The target is UPF0311 protein N136_03901 from Actinomycetes, and the binder is a 92-residue minibinder. The site poses a problem of mixed charge: arginines and acidic residues sit close together, between flexible glycine loops that offer little side chain to hold and a helix whose alanines leave only a shallow greasy surface. A binder has to pair each charge with its opposite and still find something to pack against. Structures and rankings alike come from computation here; nothing has been measured at the bench.

Target sequence: MVTGLLEPHLEFAFELRVEVGEPVRIGGEGGEDRNFTPITGGVVEGPRLRGRVVPGGGDWWITRGETTFLDARYLLEADDGATIDIVNRGYFWLADPGYAAAFEAREHIPEEALYYRTAPVFSTAAPEHAWLGRHQFVGMARPGPDRVDIRVFVLS
Starting binder sequence: SKKEERKFVRKVKVEILRQVIEKVKSGELKTPEEVRDFVVKELEKNGLEVKKPKLHVTDEAFKIDVFQKNPNYGDEEQYISLNLSSLLKYLN

The predicted pose of the binder on its target:
């Protein structure tokens, strides 16, 4: 029976092109391992937001079994000069384990061979961007050499 | 340099991963212990002196950790970790 409940709807908002440096291994015990990847800059491009990724943030990621738990924190600067805070948590795992060597080599991996999805949370005091602080978002990420590209969708 | 050492170790890891995936899928390597011994052997063939290899195996995790040094780049030890958890479904 159709209940008349709203269906979720995702609309593309902007892409984060997040430049990253070499990971630093923090370490861990057993099947858990902790790492930090510095964020060195980048670009924000899209219909709802344009700007840059401010260097100085990073991702404190943890592996447990085949799953990587992502925990990135950084700033964006919009073209109008506004500062936007982002916390971007999510999950990464290889849907096709045959790509493990290619992933280590930083070679291209088809998006469908990965689960690489996030739920970014934004905060800003800028009135022009206030909608970011009152909506839910999904990120669709793709790894690249020295960069992670994240298409951000708003749940409307 | 540390940058050159990291690049070399990554190249060795990539080659070892390709072989491990192939040999586990074919059944040539059947147990986590066989995979560990293969990994250690291949690291040593590439001039990496392996110390205290650790095998971490649970229902969900399969990881091989080693400390190694590369005599061509001095005495500095480096931690090498291979997360092979996605291959557990092919092993005994």
């Amino acid at each position: 029976m159709v209940t008349g409940l709203l269906e979720p709807h995702l609309e593309f908002a902007f892409e984060l092109r997040v430049e990253v440096g070499e990971p630093v291994r923090i370490g861990g015990e057993g099947g858990e391992d902790r790492n930090f990847t510095p964020i060195t800059g980048g670009v924000v491009e899209g219909p709802r937001l344009r700007g840059r990724v401010v260097p100085g943030g990073g991702d404190w990621w943890i592996t447990r079994g085949e799953t990587t738990f992502l925990d990135a924190r950084y700033l964006l600067e919009a073209d109008d000069g506004a500062t936007i805070d982002i916390v971007n948590r999510g999950y990464f795992w290889l849907a096709d384990p045959g790509y493990a060597a290619a992933f280590e080599a930083r070679e291209h991996i088809p998006e469908e061979a990965l689960y690489y999805r996030t739920a970014p949370v934004f905060s800003t005091a800028a009135p022009e961007h206030a909608w970011l602080g009152r909506h839910q978002f999904v990120g669709m990420a793709r790894p690249g050499p020295d960069r992670v590209d994240i298409r951000v969708f708003v749940l409307s | 340099s540390k940058k050159e050492e990291r690049k070399f170790v990554r190249k060795v890891k990539v080659e070892i991963l390709r072989q491990v995936i192939e040999k586990v899928k074919s059944g040539e390597l059947k147990t986590p212990e066989e995979v560990r011994d293969f990994v250690v052997k291949e690291l040593e063939k590439n001039g990496l002196e392996v110390k205290k290899p650790k095998l971490h195996v649970t229902d969900e995790a399969f990881k091989i950790d080693v400390f190694q040094k590369n005599p061509n780049y001095g005495d500095e030890e480096q931690y090498i970790s291979l997360n092979l958890s996605s291959l557990l479904k092919y092993l005994n």

In the starting model, the binder's helix 1 lies along target residues Glu22, Ala101, Glu104, Ala105 and Glu107. Its strands and loops face Arg25, Gly30 and Gly65, and its helix 3 reaches Glu66 and Pro97. The starting design is the first incumbent.

Trial 1 is p.Arg10Tyr, in helix 1. The binder's Arg10 forms a salt bridge with target Glu22, though it also sits near the like charge of target Arg106. Benchmarked against the incumbent, the p.Arg10Tyr variant is predicted to rank lower for binding. The model gives no trustworthy position for the tyrosine. A likely reason is that a neutral ring cannot replace the salt bridge to Glu22. The incumbent stays.

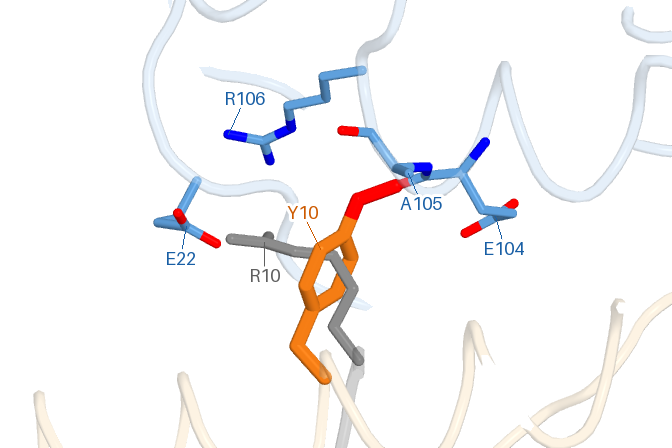
Close-up of p.Arg10Tyr, old side chain gray and new one orange, with target Glu22, Glu104, Ala105 and Arg106 in blue. Each close-up shows one of several predicted models, with close polar atoms joined by dashes; some don't hold up in repeat predictions, and the text doesn't count them.

Trial 2 is p.Ser86Phe, in helix 3. The binder's Ser86 is small and polar and rests against target Pro97. With the incumbent as the baseline, p.Ser86Phe is predicted to raise affinity for the target. Phe86 packs against Glu66, Pro97 and Ala100, presumably because a large aromatic ring covers more of this surface than serine can. The replacement is carried forward.

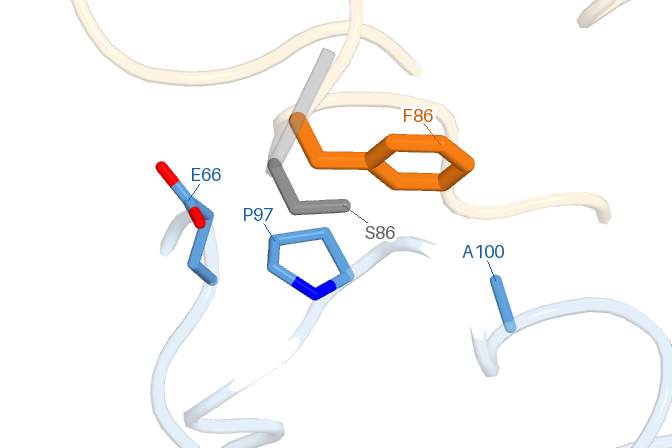
Close-up of p.Ser86Phe with target Glu66, Pro97 and Ala100.

Trial 3 is p.Ser81Tyr, in strand 3. The binder's Ser81 only grazes target Arg25 and Asp33, while the nearby binder residue Tyr79 packs on Arg25 and hydrogen-bonds to it. Flagging p.Ser81Tyr: by prediction, probably looser than the incumbent. Tyr81 does pack on Arg25 and Asp33, but Tyr79 loses both of its contacts with Arg25. The change may largely swap one aromatic contact for another. The incumbent stays.

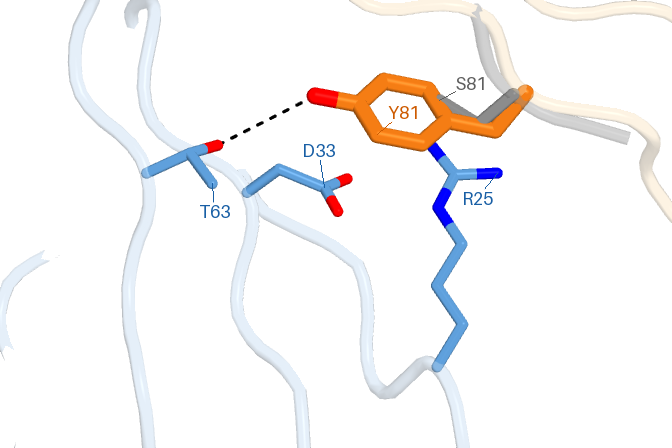
Close-up of p.Ser81Tyr with target Arg25, Asp33 and Thr63.

Trial 4 returns to p.Arg10Tyr, now with Phe86 in place. In this incumbent the binder's Arg10 lies against target Arg106, despite the like charge, and its bridge to Glu22 is no longer seen. Benchmarked against the incumbent, the p.Arg10Tyr variant is predicted to rank far lower. Tyr10 hydrogen-bonds to the backbone of target Glu104 and packs on that residue, while the binder's Lys13 loses its own packing there. Tyr10 may crowd Lys13, but the contacts do not fully explain so large a drop. The incumbent stays.

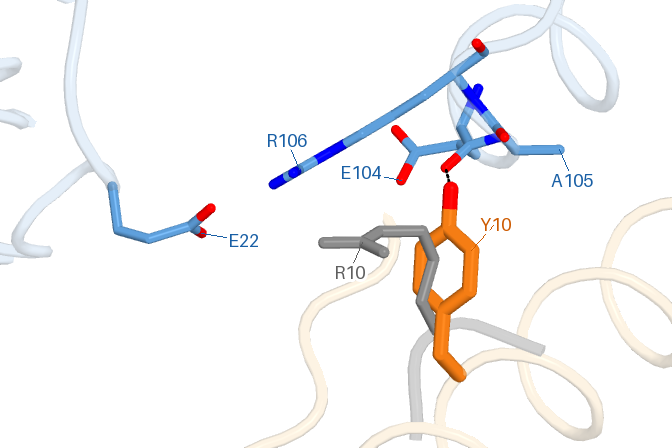
Close-up of p.Arg10Tyr in the Phe86 background, with target Glu22, Glu104, Ala105 and Arg106.

Trial 5 is p.Lys63Ile, in strand 2. The binder's Lys63 bridges to target Asp33 and packs on target Gly31, with the like charge of target Arg25 close by. With the incumbent as the baseline, p.Lys63Ile is predicted to lower affinity for the target. Ile63 keeps the packing on Gly31, but the salt bridge is gone, and the binder's Ala61 also leaves Gly31. The lost charge pairing with Asp33 is the likely cost. The incumbent stays.

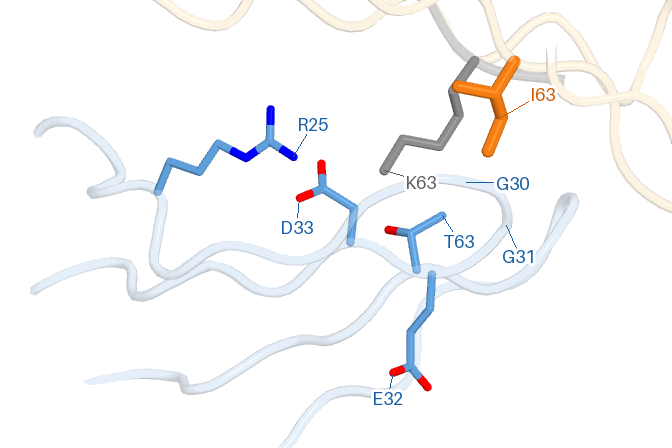
Close-up of p.Lys63Ile with target Arg25, Gly30, Gly31, Glu32, Asp33 and Thr63.

Trial 6 is p.Leu17Met + p.Ala61Lys + p.Phe86Met. In the binder, Leu17 (helix 1) packs on target Ala101 and Glu104, Ala61 (a loop) on Gly31, and Phe86 on Glu66, Pro97 and Ala100. Flagging the triple replacement: by prediction, probably much looser than the incumbent. None of the three new side chains settles into a reliable position, so the model cannot say which one does the harm. The incumbent stays.

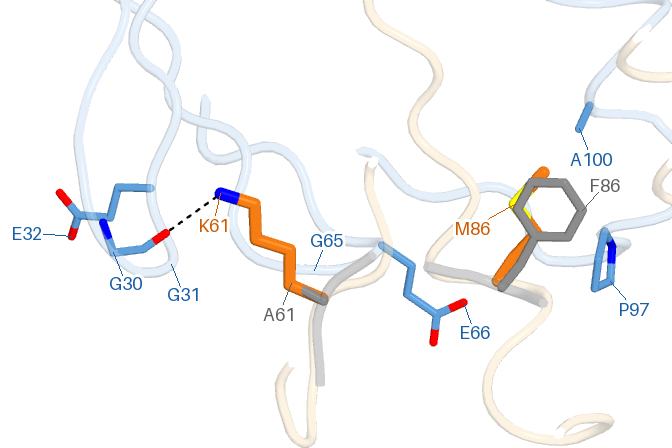
Close-up of p.Phe86Met and p.Ala61Lys with target Gly30, Gly31, Glu32, Gly65, Glu66, Pro97 and Ala100.

Trial 7 is p.Arg10Tyr + p.Glu60Ala + p.Asp65Glu. The binder's Arg10 packs on target Arg106, Glu60 (a loop) comes just within reach of target Gly65, and Asp65 (strand 2) forms a salt bridge with target Arg25. Benchmarked against the incumbent, this variant is predicted to rank far lower. Again the new residues have no dependable placement. p.Arg10Tyr alone already ranks far lower in this background, so the shares of the other two stay unknown. The incumbent stays.

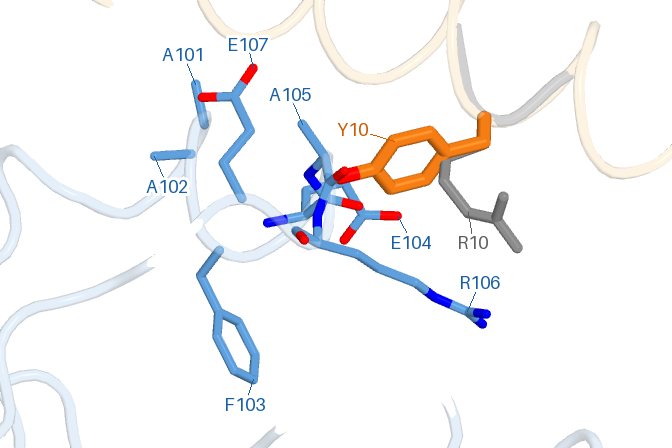
Close-up of p.Arg10Tyr, the variant laid onto the earlier design's pose, with target residues Ala101 to Glu107.

Trial 8 is p.Lys13Arg + p.Thr58Ser + p.Lys63Leu. The binder's Lys13 (helix 1) packs on target Glu104 and bridges to it, Thr58 (a loop) has no steady contact, and Lys63 bridges to Asp33. With the incumbent as the baseline, the trio is predicted to lower affinity by a large margin. Arg13 keeps the salt bridge but not the packing. Leu63 touches Gly31 only, and the binder's His56 gains a contact there. Loss of the charge at position 63 probably contributes, though the trio cannot be separated. The incumbent stays.

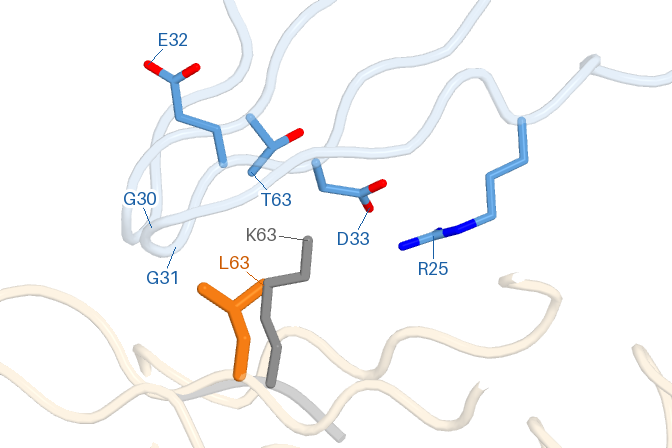
Close-up of p.Lys63Leu with target Arg25, Gly30, Gly31, Glu32, Asp33 and Thr63.

Trial 9 is p.Lys63Ala, which trims the same strand 2 lysine, with its bridge to target Asp33 and packing on Gly31, down to a methyl group. Flagging p.Lys63Ala: by prediction, probably looser than the incumbent. Ala63 holds no steady contact with the target, most likely because it is too short and carries no charge. The incumbent stays.

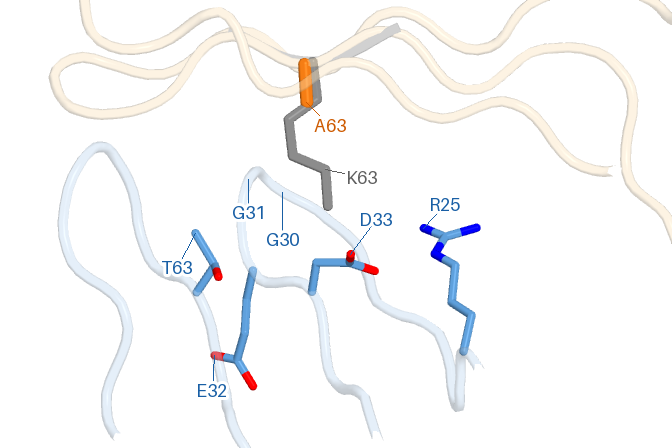
Close-up of p.Lys63Ala with target Arg25, Gly30, Gly31, Glu32, Asp33 and Thr63.

Trial 10 is p.His56Glu + p.Thr58Ser + p.Phe86Pro. The binder's His56 (strand 1) packs on target Gly30 and hydrogen-bonds to its backbone, Thr58 is idle, and Phe86 covers Glu66, Pro97 and Ala100. Benchmarked against the incumbent, this variant is predicted to rank lower for binding. Glu56 merely skims Gly31, and Pro86 loses Ala100. The binder's Lys89 and Tyr90 newly pack on Pro97, while Ala61 leaves Gly31. The losses at 56 and 86 may outweigh those gains, but no single replacement can be blamed. The incumbent stays.

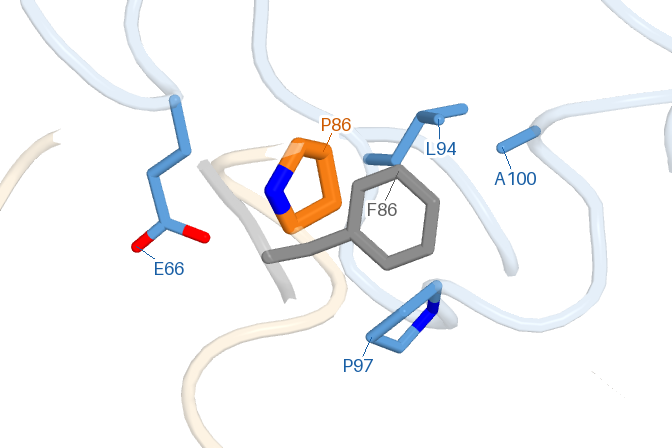
Close-up of p.Phe86Pro with target Glu66, Leu94, Pro97 and Ala100.

Trial 11 is p.Thr58Asp, at the loop position where threonine makes no steady contact. With the incumbent as the baseline, p.Thr58Asp is predicted to raise affinity for the target. Asp58 forms a salt bridge with target Arg64. Elsewhere, the binder's Arg6 now packs on Glu22, and His56 packs on Gly31 and hydrogen-bonds to its backbone. Opposite charge meeting Arg64 is the likely reason. The replacement joins Phe86 in the incumbent.

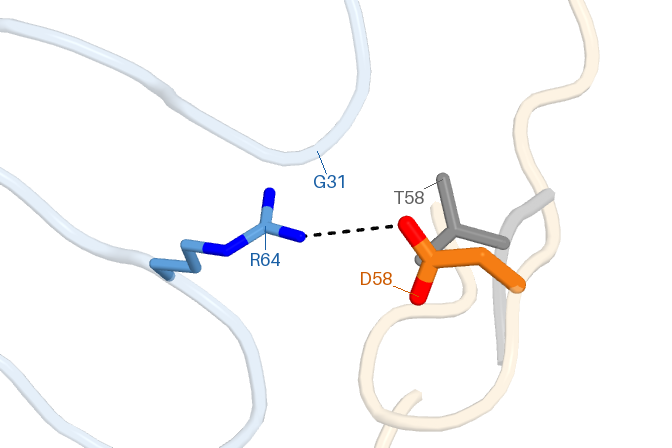
Close-up of p.Thr58Asp with target Gly31 and Arg64.

Trial 12 is p.Lys63Ser. In the new incumbent, the binder's Lys63 packs on Gly31 and hydrogen-bonds to the backbone of target Glu32, still close to Arg25. Flagging p.Lys63Ser: by prediction, probably looser than the incumbent. Ser63 has no steady contact. Lys13 loses its packing on Glu104, His56 its hydrogen bond to Gly31, and Ala61 its packing on Gly31. Serine is probably too short to do the lysine's work. The incumbent stays.

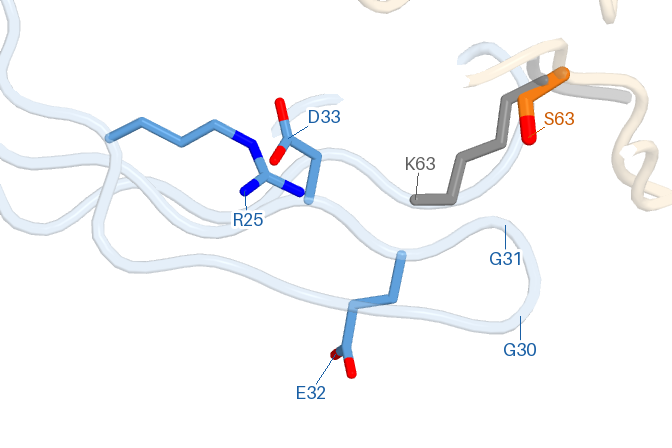
Close-up of p.Lys63Ser with target Arg25, Gly30, Gly31, Glu32 and Asp33.

Trial 13 is p.Glu60Gln + p.Asn83Ile + p.Ser85Gln. The binder's Glu60 packs on target Arg64 and forms a salt bridge with it, Asn83 (strand 3) hydrogen-bonds to the backbone of Gly65, and Ser85 (helix 3) packs on Gly65 and Glu66. Benchmarked against the incumbent, this variant is predicted to rank far lower. No new side chain is placed with confidence. The trio removes a charge and a hydrogen-bonding side chain, either of which could matter. The incumbent stays.

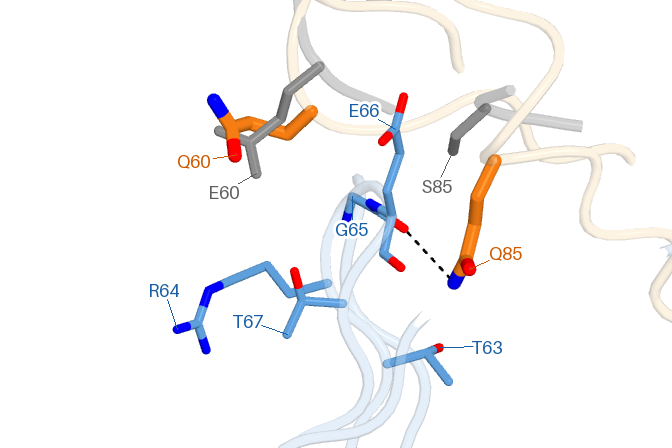
Close-up of p.Ser85Gln and p.Glu60Gln with target Thr63, Arg64, Gly65, Glu66 and Thr67.

Trial 14 is p.Asp58Asn, which keeps the size of the aspartate bridging to target Arg64 but removes its charge. With the incumbent as the baseline, p.Asp58Asn is predicted to lower affinity for the target. Asn58 just brushes Gly30, and His56 loses its contacts with Gly30 and Gly31. Since the two side chains are so alike in size, the missing charge is the likely reason. The incumbent stays.

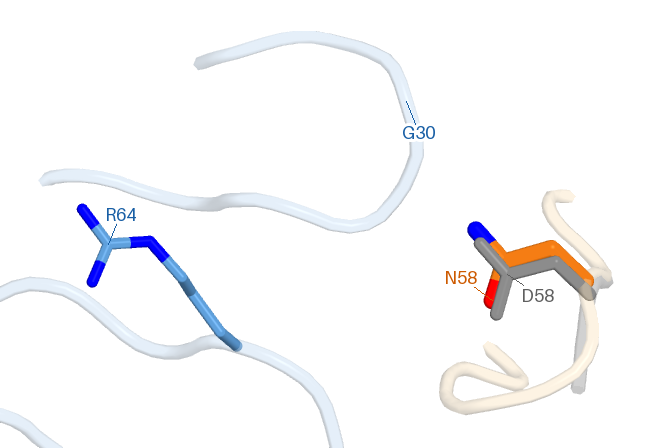
Close-up of p.Asp58Asn with target Gly30 and Arg64.

Trial 15 is p.Asp58Thr + p.Tyr79Phe + p.Phe86Gln. The binder's Asp58 bridges to Arg64, Tyr79 packs on and hydrogen-bonds to Arg25, and Phe86 covers Glu66, Pro97 and Ala100. Flagging the triple replacement: by prediction, probably much looser than the incumbent. Thr58 is idle again, and Phe79 keeps only the packing. Gln86 leaves Ala100 but packs on target Leu94 and hydrogen-bonds to its backbone. Arg6 and Arg10 also lose their contacts with Glu22 and Arg106. The lost salt bridge probably counts, but the shares cannot be divided. The incumbent stays.

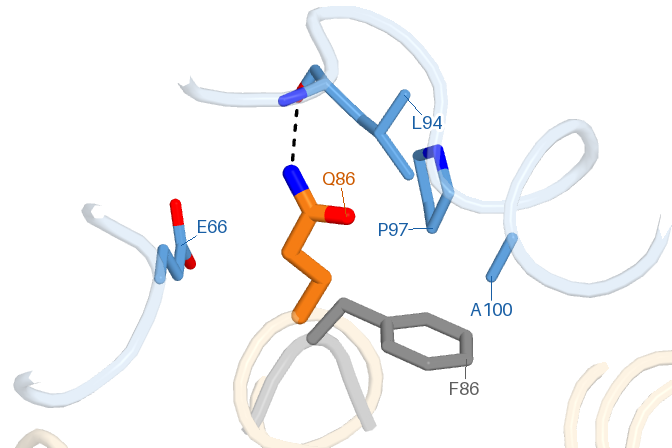
Close-up of p.Phe86Gln with target Glu66, Leu94, Pro97 and Ala100.

Trial 16 is p.Lys63Ser + p.Phe67Leu + p.Ser81Tyr. The binder's Lys63 packs on Gly31 and hydrogen-bonds to the backbone of Glu32, Phe67 (strand 2) has no steady target contact, and Ser81 hardly meets Arg25 and Asp33. Benchmarked against the incumbent, this variant is predicted to rank higher for binding. Ser63 and Leu67 make no steady contact, while Tyr81 packs on Arg25 and Asp33 and Tyr79 again gives up Arg25. Perhaps removing the lysine's charge and bulk lets Tyr81 fit better beside Arg25. Each of those two replacements ranks lower alone, p.Ser81Tyr in an earlier background, and p.Phe67Leu is never tested alone, so the credit stays shared. All three are carried forward.

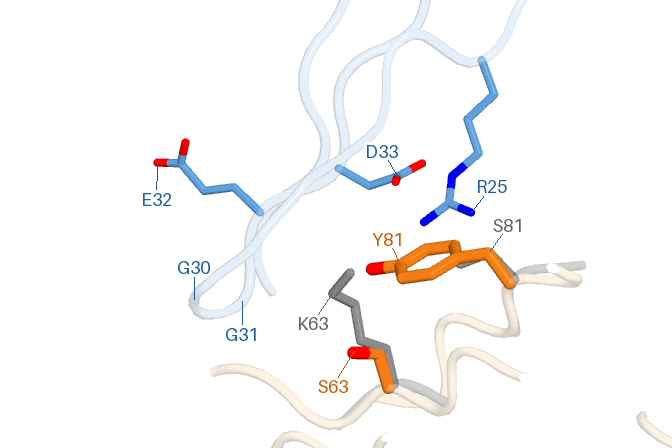
Close-up of p.Lys63Ser and p.Ser81Tyr with target Arg25, Gly30, Gly31, Glu32 and Asp33.

This last incumbent is the best design overall, and it is predicted to rank far above the start. It carries p.Thr58Asp + p.Lys63Ser + p.Phe67Leu + p.Ser81Tyr + p.Ser86Phe.

Final binder sequence: SKKEERKFVRKVKVEILRQVIEKVKSGELKTPEEVRDFVVKELEKNGLEVKKPKLHVDDEAFSIDVLQKNPNYGDEEQYIYLNLSFLLKYLN

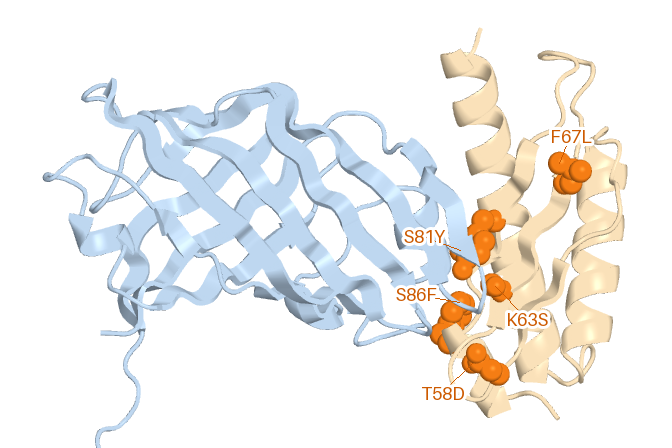
The whole final complex, target in pale blue and binder in pale orange, with side chains that differ from the start as orange spheres.

What the predictions favor is a binder that matches charge along two edges and packs between them. On helix 1, basic residues suit the target's acids: Arg6 with Glu22, Lys13 with Glu104, Arg18 with Glu107. Val14 and Leu17 lie against the alanines. Arginine is also favored at 10, where tyrosine ranks lower every time it appears. In the loop, position 58 wants a negative charge facing Arg64; asparagine alone ranks lower, and Glu60 adds a second acid there. Position 86 favors phenylalanine over serine, while methionine, proline and glutamine appear only in groups that rank lower, so their own effects remain uncertain. Asp65 pairs with Arg25, and Asn83 reaches the Gly65 backbone; both are best kept, though their replacements are tested only in company.

Positions 63 and 81 call for joint design. With Ser81, lysine at 63 is favored over isoleucine, alanine or serine; with Tyr81 and Leu67, serine at 63 is part of the best design. The things to avoid are neutralizing a side chain that pairs with a target charge, shortening one that holds a contact without offering a replacement, and judging either of these two neighbors alone.